Nanobody variants against a ricin B lectin domain-containing protein

The target is a ricin B lectin domain-containing protein from Nonomuraea.

Target sequence: MLERVLTMTVATAATLALAAAPARAGDGPWEKARYDAREGSVLVDADRKRITVCDKLRDGTAVRAEYTTTRDQAWTAQAPQGGCRTRRTWLTRITGFRLCTGHLNLGRIAWDGCRHRVKTPDSGRARHHRPFGGSPGE

Starting nanobody, numbered sequentially along the chain: QVQLQESGGGLVQPGGSLRLSCAASGFTVRNYMMSWVRQAPGEGREWVSSIFAKGGSTYYADSVKGRFTIARDNVKNTLYLLMDSLKSDDTAVYYCARPDGEDEFSSWGQGTQVTVSS

A model of the two together, with the target as the first chain:
Amino acid sequence: MLERVLTMTVATAATLALAAAPARAGDGPWEKARYDAREGSVLVDADRKRITVCDKLRDGTAVRAEYTTTRDQAWTAQAPQGGCRTRRTWLTRITGFRLCTGHLNLGRIAWDGCRHRVKTPDSGRARHHRPFGGSPGE
Amino acid sequence: QVQLQESGGGLVQPGGSLRLSCAASGFTVRNYMMSWVRQAPGEGREWVSSIFAKGGSTYYADSVKGRFTIARDNVKNTLYLLMDSLKSDDTAVYYCARPDGEDEFSSWGQGTQVTVSS
């Protein structure tokens, strides 16, 4: 299929739609943003309200996401060893993230560095939620 | 080390006003989202208000909108909650917090008691 589409060159606009590299069924017109590496992964949902960071190695490698939101907020979320952690926003939307790795040293984590930042522009589908049991609003 | 110290609570009559203060050390308040949260006796914690880093956009729970004002003083590194038109339902221990994410609160002060009694 893709090889045949290559010869058709369905306009540059189709190329922009193909930025939907998303293979992509089930996500509607907006896509999840994902970064996968050997050590871990980060996934931001289509409405930019959830970020999940996972540690793929059970060898003392530490993994966290550093992420930014609208209104100039910056956060981190660290995966447990060999597991995943999810954080949610409710007043803001996630605008970008990067995967960072480190190693355990004497019971502390020494952070080694971060991969390139992945931008996550606003999907337009996001809703605001309050913490602590409130209804969505504002 | 992050430390937060609330003060300014007390006993007031309905319709009265109070200003709560939260002195912060170990970080610069302007650079973080800051929140006020309250807990009435026997109740869960209830989000009251937040102020975002830098531009300082403010948000309020519906129960306090129009009566409470969150503010910060970047010189004194202090967060405030100005409470007007107090009601008995506002009786609670008030905490300031620096969240770890919009859905996580990990750094809290000791709290300050506000009692609204006729």
């Amino acid at each position: 299929m893709l090889e045949r589409v290559l010869t058709m060159t369905v306009a540059t606009a189709a190329t922009l739609a193909l930025a939907a590299a998303p293979a992509r069924a089930g996500d509607g017109p907006w896509e999840k943003a994902r970064y996968d590496a050997r050590e871990g992964s980060v996934l931001v949902d289509a409405d930019r309200k959830r970020i999940t960071v996972c540690d793929k190695l059970r060898d003392g490698t530490a993994v966290r996401a550093e992420y930014t939101t609208t209104r100039d907020q910056a956060w981190t979320a660290q995966a447990p060893q060999g597991g995943c952690r999810t954080r949610r926003t409710w007043l803001t939307r996630i605008t970008g993230f990067r995967l960072c790795t480190g190693h355990l040293n004497l019971g502390r984590i020494a952070w080694d560095g971060c991969r390139h930042r992945v931008k996550t522009p606003d999907s337009g589908r996001a809703r605001h939620h309050r913490p602590f049991g409130g209804s969505p609003g504002e | 080390q992050v430390q937060l110290q609330e003060s300014g609570g007390g006993l007031v009559q309905p319709g009265g006003s109070l200003r709560l203060s939260c002195a912060a050390s170990g970080f610069t308040v302007r650079n973080y989202m800051m929140s006020w949260v309250r807990q009435a006796p026997g109740e869960g914690r209830e989000w009251v208000s937040s102020i975002f880093a830098k531009g300082g956009s403010t948000y309020y729970a519906d129960s306090v909108k129009g009566r409470f004002t969150i503010a910060r003083d970047n010189v004194k590194n202090t967060l405030y909650l100005l409470m007007d038109s107090l009601k008995s339902d506002d009786t609670a221990v008030y905490y300031c917090a620096r969240p770890d994410g919009e859905d996580e609160f990990s750094s809290w002060g000791q709290g300050t008691q506000v009692t609204v009694s006729s």

Every structure here is computed, and each outcome comes from comparing predicted interfaces rather than from measurement.

1. Q: What does F52R do in the binder's CDR2? A: It makes a poorer predicted binder than the parent, the best design so far. Phe52 rests against the target's Arg71, Gln73, Leu91 and Thr92, while the variant has no reliable placement. A positive charge probably sits badly between that arginine and the greasy leucine.

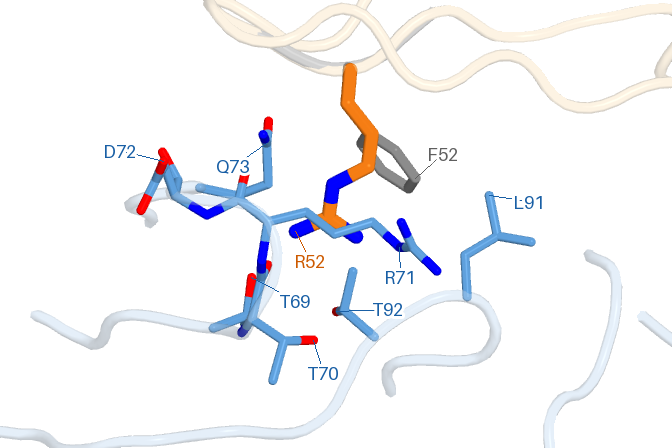
F52R on the parent's pose, with the old side chain gray, the new one orange, and target residues including Arg71, Gln73 and Leu91 blue. Each close-up shows one of several predicted models, with close polar atoms joined by dashes; the text follows the consensus of the predictions, so the two can differ.

2. Q: How does E102T fare in CDR3? A: The result is a poorer predicted binder, with an uncertain pose. Glu102 lies along a target loop, hydrogen bonding to the backbone of Trp90, Leu91 and Thr92 and to the Thr92 side chain. Threonine is probably too short to reproduce that network.

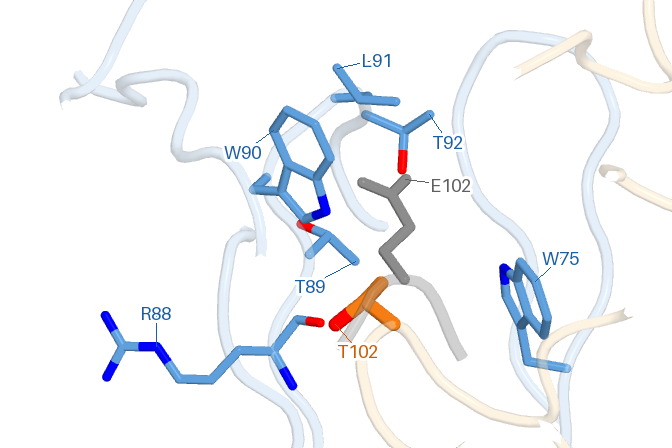
E102T on the parent's pose, beside target residues Thr89 to Thr92.

3. Q: What comes of F105K, also in CDR3? A: Lysine gives a poorer predicted binder that cannot be placed with confidence. The binder's Phe105 meets the target's Phe132, and a flexible, charged chain seems an unsuitable substitute for a ring here.

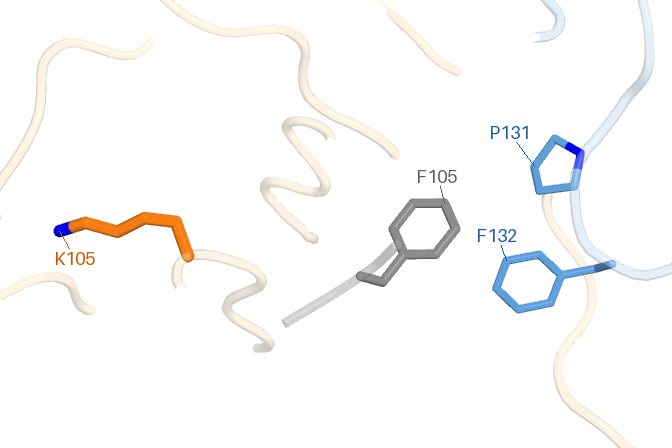
F105K on the parent's pose, near target Pro131 and Phe132.

4. Q: What happens when G101H adds a side chain to CDR3? A: The variant is a poorer predicted binder and has no dependable pose. Gly101 only grazes the target's Tyr67 and Trp75, so its value may lie in its small size or backbone freedom.

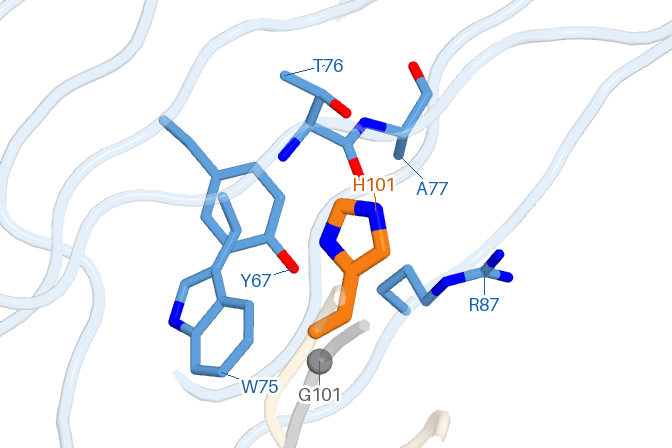
G101H on the parent's pose, with target Tyr67, Trp75 and Arg87.

5. Q: Does K54N matter in CDR2? A: It yields a poorer predicted binder, whose position on the target is unclear. Lys54 merely brushes the target's Asp72, so the contacts do not explain the drop.

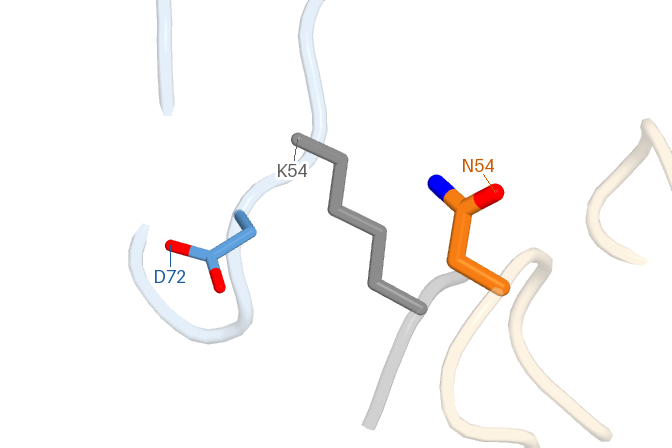
K54N beside the target's Asp72.

6. Q: What about S57M, further along CDR2? A: This is about as good a predicted binder as the parent, and the swap is not kept. Methionine, like serine, only skims the target's Arg71. The pose shifts, and the binder's Tyr59 stops packing against that arginine.

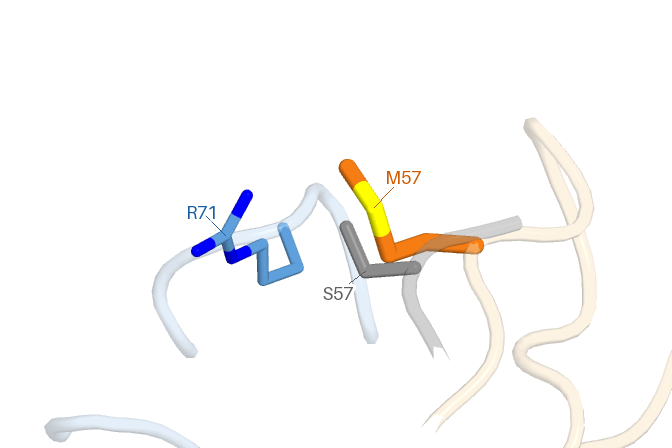
S57M beside the target's Arg71.

7. Q: How does G101T compare with the parent? A: It is a poorer predicted binder. Glycine's faint contacts with target Tyr67 and Trp75 give way to an uncertain pose. With histidine and threonine both disfavored, the loop may need glycine's flexibility or lack room for either.

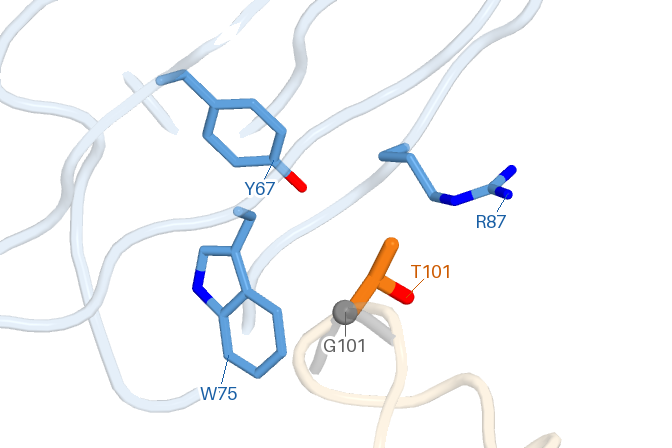
G101T on the parent's pose, with target Tyr67, Trp75 and Arg87.

8. Q: What does E104W change in CDR3? A: A poorer predicted binder results, without a trustworthy placement. Glu104 forms a salt bridge with Arg87 on a target strand. Tryptophan is bulky and uncharged, so losing that pairing is a likely cause.

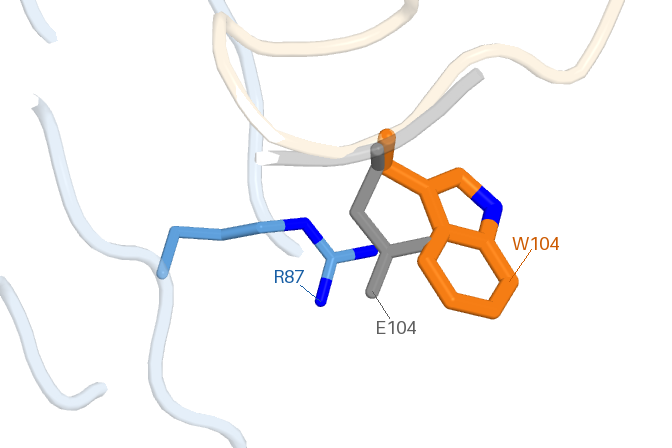
E104W on the parent's pose, next to target Arg87.

9. Q: What follows from F52Q? A: Glutamine makes a poorer predicted binder, and no clear pose replaces the ring's packing against target Arg71, Gln73, Leu91 and Thr92. Since a neutral polar residue fares badly as well as a charged one, the position seems to prefer a hydrophobic side chain.

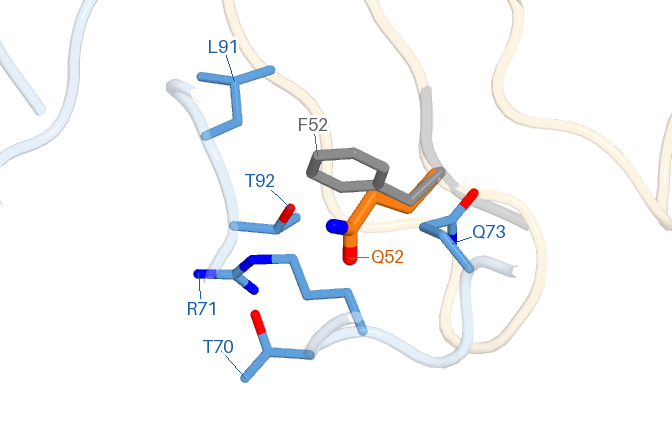
F52Q on the parent's pose, among target Arg71, Gln73, Leu91 and Thr92.

10. Q: How does P99H affect CDR3? A: It produces a better predicted binder, which becomes the parent. Histidine leans on the target's Trp75 as proline does, but the pose shifts and the binder's Glu102 gains packing against target Trp75 and Trp90. Releasing proline's backbone constraint may let the loop settle more closely.

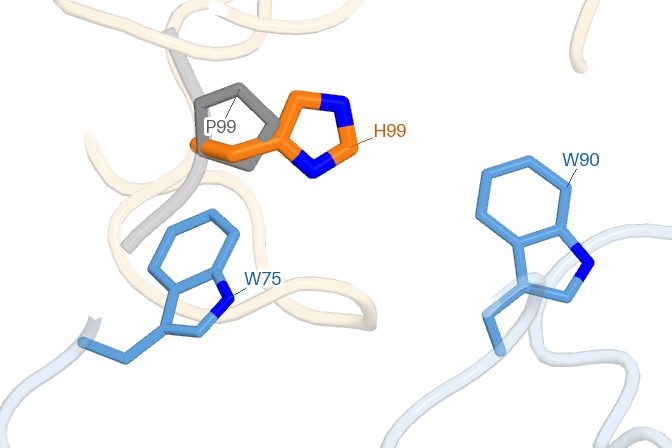
P99H with the target's Trp75 and Trp90.

11. Q: What does S57Y do on this parent? A: The variant is a better predicted binder, and the swap is carried forward. Ser57 has no consistent target contact here, whereas Tyr57, in a shifted pose, lies against the target's Arg71. A broad ring plausibly offers arginine a surface that neither serine nor methionine provides.

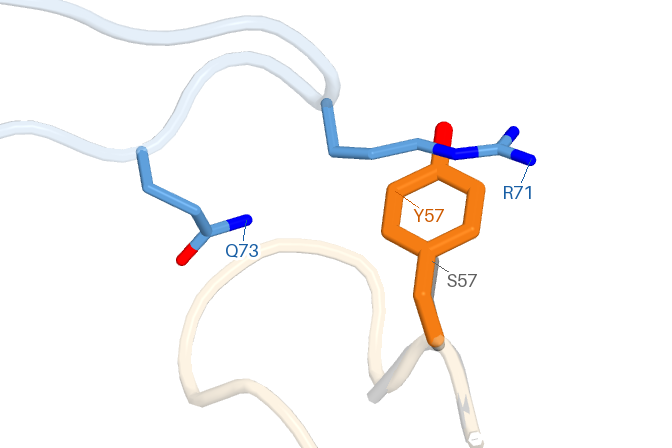
S57Y near target Arg71 and Gln73, with the old binder laid onto the new pose.

12. Q: Does lengthening a CDR3 acid with D100E make a difference? A: It is neither a clearly better nor a poorer predicted binder, so Asp100 stays. Aspartate grazes the target's Trp75. After a shift in pose, glutamate also reaches target Thr76 and Arg87, but all these contacts are marginal.

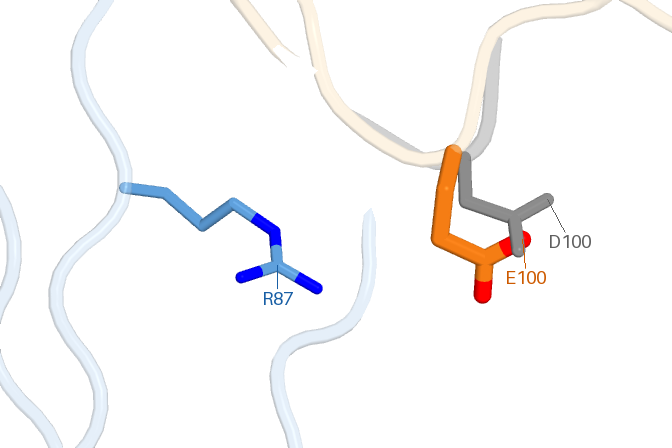
D100E near target Arg87, with the old binder laid onto the new pose.

13. Q: What happens with E102A? A: Alanine gives a far poorer predicted binder with no reliable pose. The parent's Glu102 nestles against target Trp75 and the loop from Thr89 to Thr92. A methyl group cannot supply its side-chain hydrogen bonds to that loop, which probably anchor CDR3.

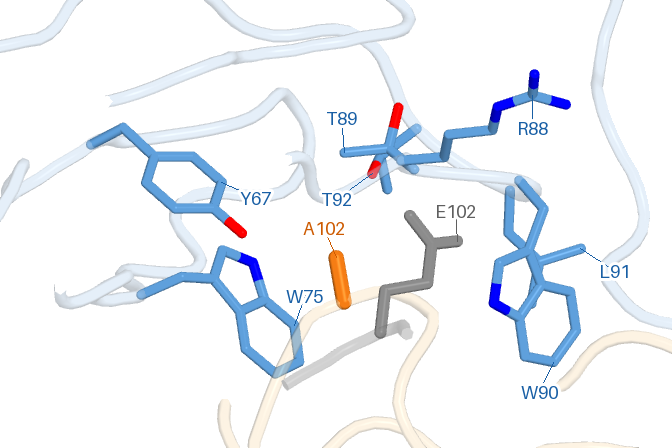
E102A with target Trp75 and residues Arg88 to Thr92.

14. Q: And E102V? A: This too is a far poorer predicted binder, again without a convincing placement. Valine offers more hydrophobic surface than alanine, but its side chain cannot bond to the target's Trp90 to Thr92 backbone. Taken together, the swaps here suggest a need for glutamate's reach and carboxylate.

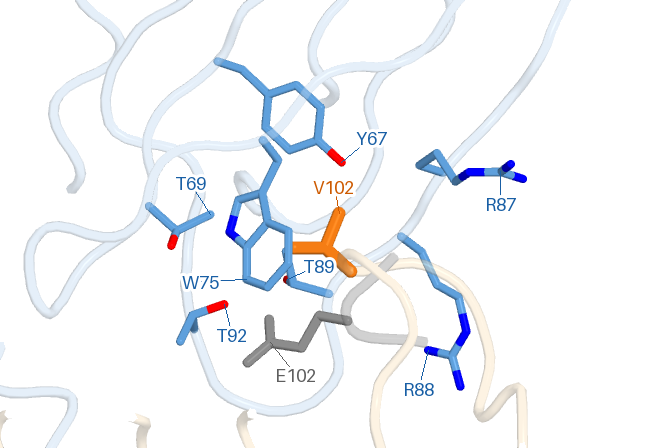
E102V with target Trp75, Arg88, Thr89 and Thr92.

15. Q: How does K54N behave on the current parent? A: It gives a comparable predicted binder and is not kept. Lys54 now packs against target Asp72, while asparagine hydrogen bonds to that residue's backbone, and both use their own backbone to bond to target Gln73. The pose shifts, adding a backbone-to-backbone bond between binder Asp103 and target Arg88. The contrast with trial 5 suggests that a swap's effect depends on the surrounding interface.

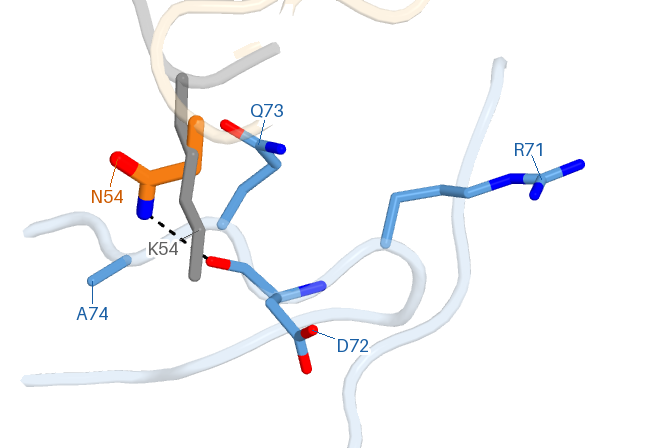
K54N alongside target residues Arg71 to Ala74.

16. Q: What is the effect of F52L? A: Leucine makes a better predicted binder, which becomes the parent. In a shifted pose, it keeps phenylalanine's packing against target Arg71 and Gln73 but gives up Leu91 and Thr92. The contacts alone do not explain the gain, though a smaller side chain that remains hydrophobic may let CDR2 sit more comfortably.

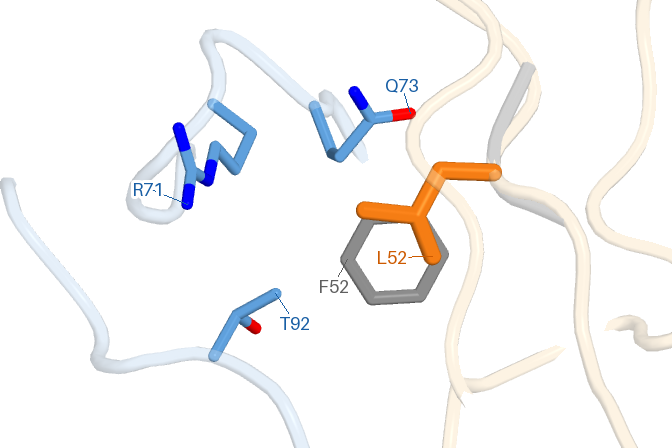
F52L near target Arg71, Gln73 and Thr92, with the old binder laid onto the new pose.

17. Q: Where does F105I lead? A: It leads to a far poorer predicted binder. Phenylalanine's packing against target Phe132 disappears, and isoleucine finds no lasting partner. As the pose shifts, the binder's Asp103 loses its packing against target Arg87 and its hydrogen bond to the Arg88 backbone, suggesting that the disturbance spreads along CDR3.

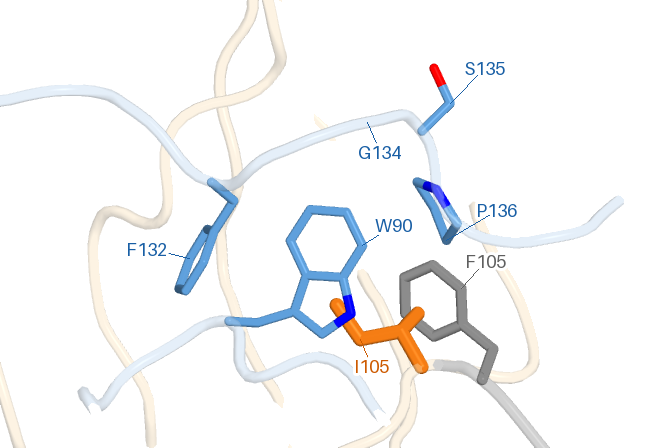
F105I with target Trp90, Phe132 and Pro136.

18. Q: What about F105Y? A: As a predicted binder it is roughly level with the parent, so Phe105 stays. Tyrosine makes no persistent target contact, and the binder's Trp47 also loses touch with target Phe132. Given the lysine and isoleucine results, an aromatic ring may matter more for supporting CDR3 than for touching that residue.

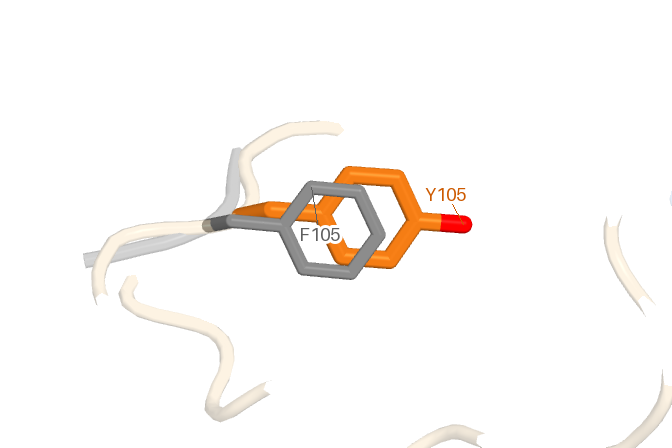
F105Y, with the old binder laid onto the new pose and no target residue close enough to draw.

The best design, from trial 16, carries P99H, S57Y and F52L. It is a far better predicted binder than the start, and its interface is modelled with confidence.

Final sequence: QVQLQESGGGLVQPGGSLRLSCAASGFTVRNYMMSWVRQAPGEGREWVSSILAKGGYTYYADSVKGRFTIARDNVKNTLYLLMDSLKSDDTAVYYCARHDGEDEFSSWGQGTQVTVSS

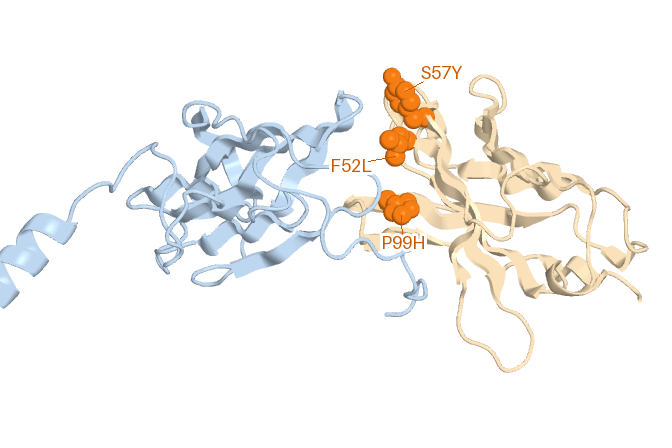
The final complex, with the target pale blue, the binder pale orange and the side chains changed by F52L, S57Y and P99H as orange spheres.

What does this target want from a binder? In CDR3, the predictions favor a run of acidic residues. Glu102 hydrogen bonds to the target's Trp90 to Thr92 loop, Asp103 bonds to the backbone of target Arg88, and Glu104 pairs with target Arg87. Around them, the binder does best with glycine at 101, an aromatic ring at 105 and histidine over proline at 99. His99 is not among the final design's steady contacts, so its benefit may be indirect.

In CDR2, the predictions favor a medium-sized hydrophobic residue, Leu52, against target Arg71 and Gln73, with Tyr57 lying on the same arginine. The binder's Met33, Trp47 and Tyr59 cover the target's hydrophobic Trp75, Trp90, Leu91 and Phe132, although no trial varies them. The predicted choices to avoid are polar or charged residues at 52, bulk at 101, shorter uncharged side chains at 102, tryptophan in place of the acid at 104, and lysine or isoleucine at 105.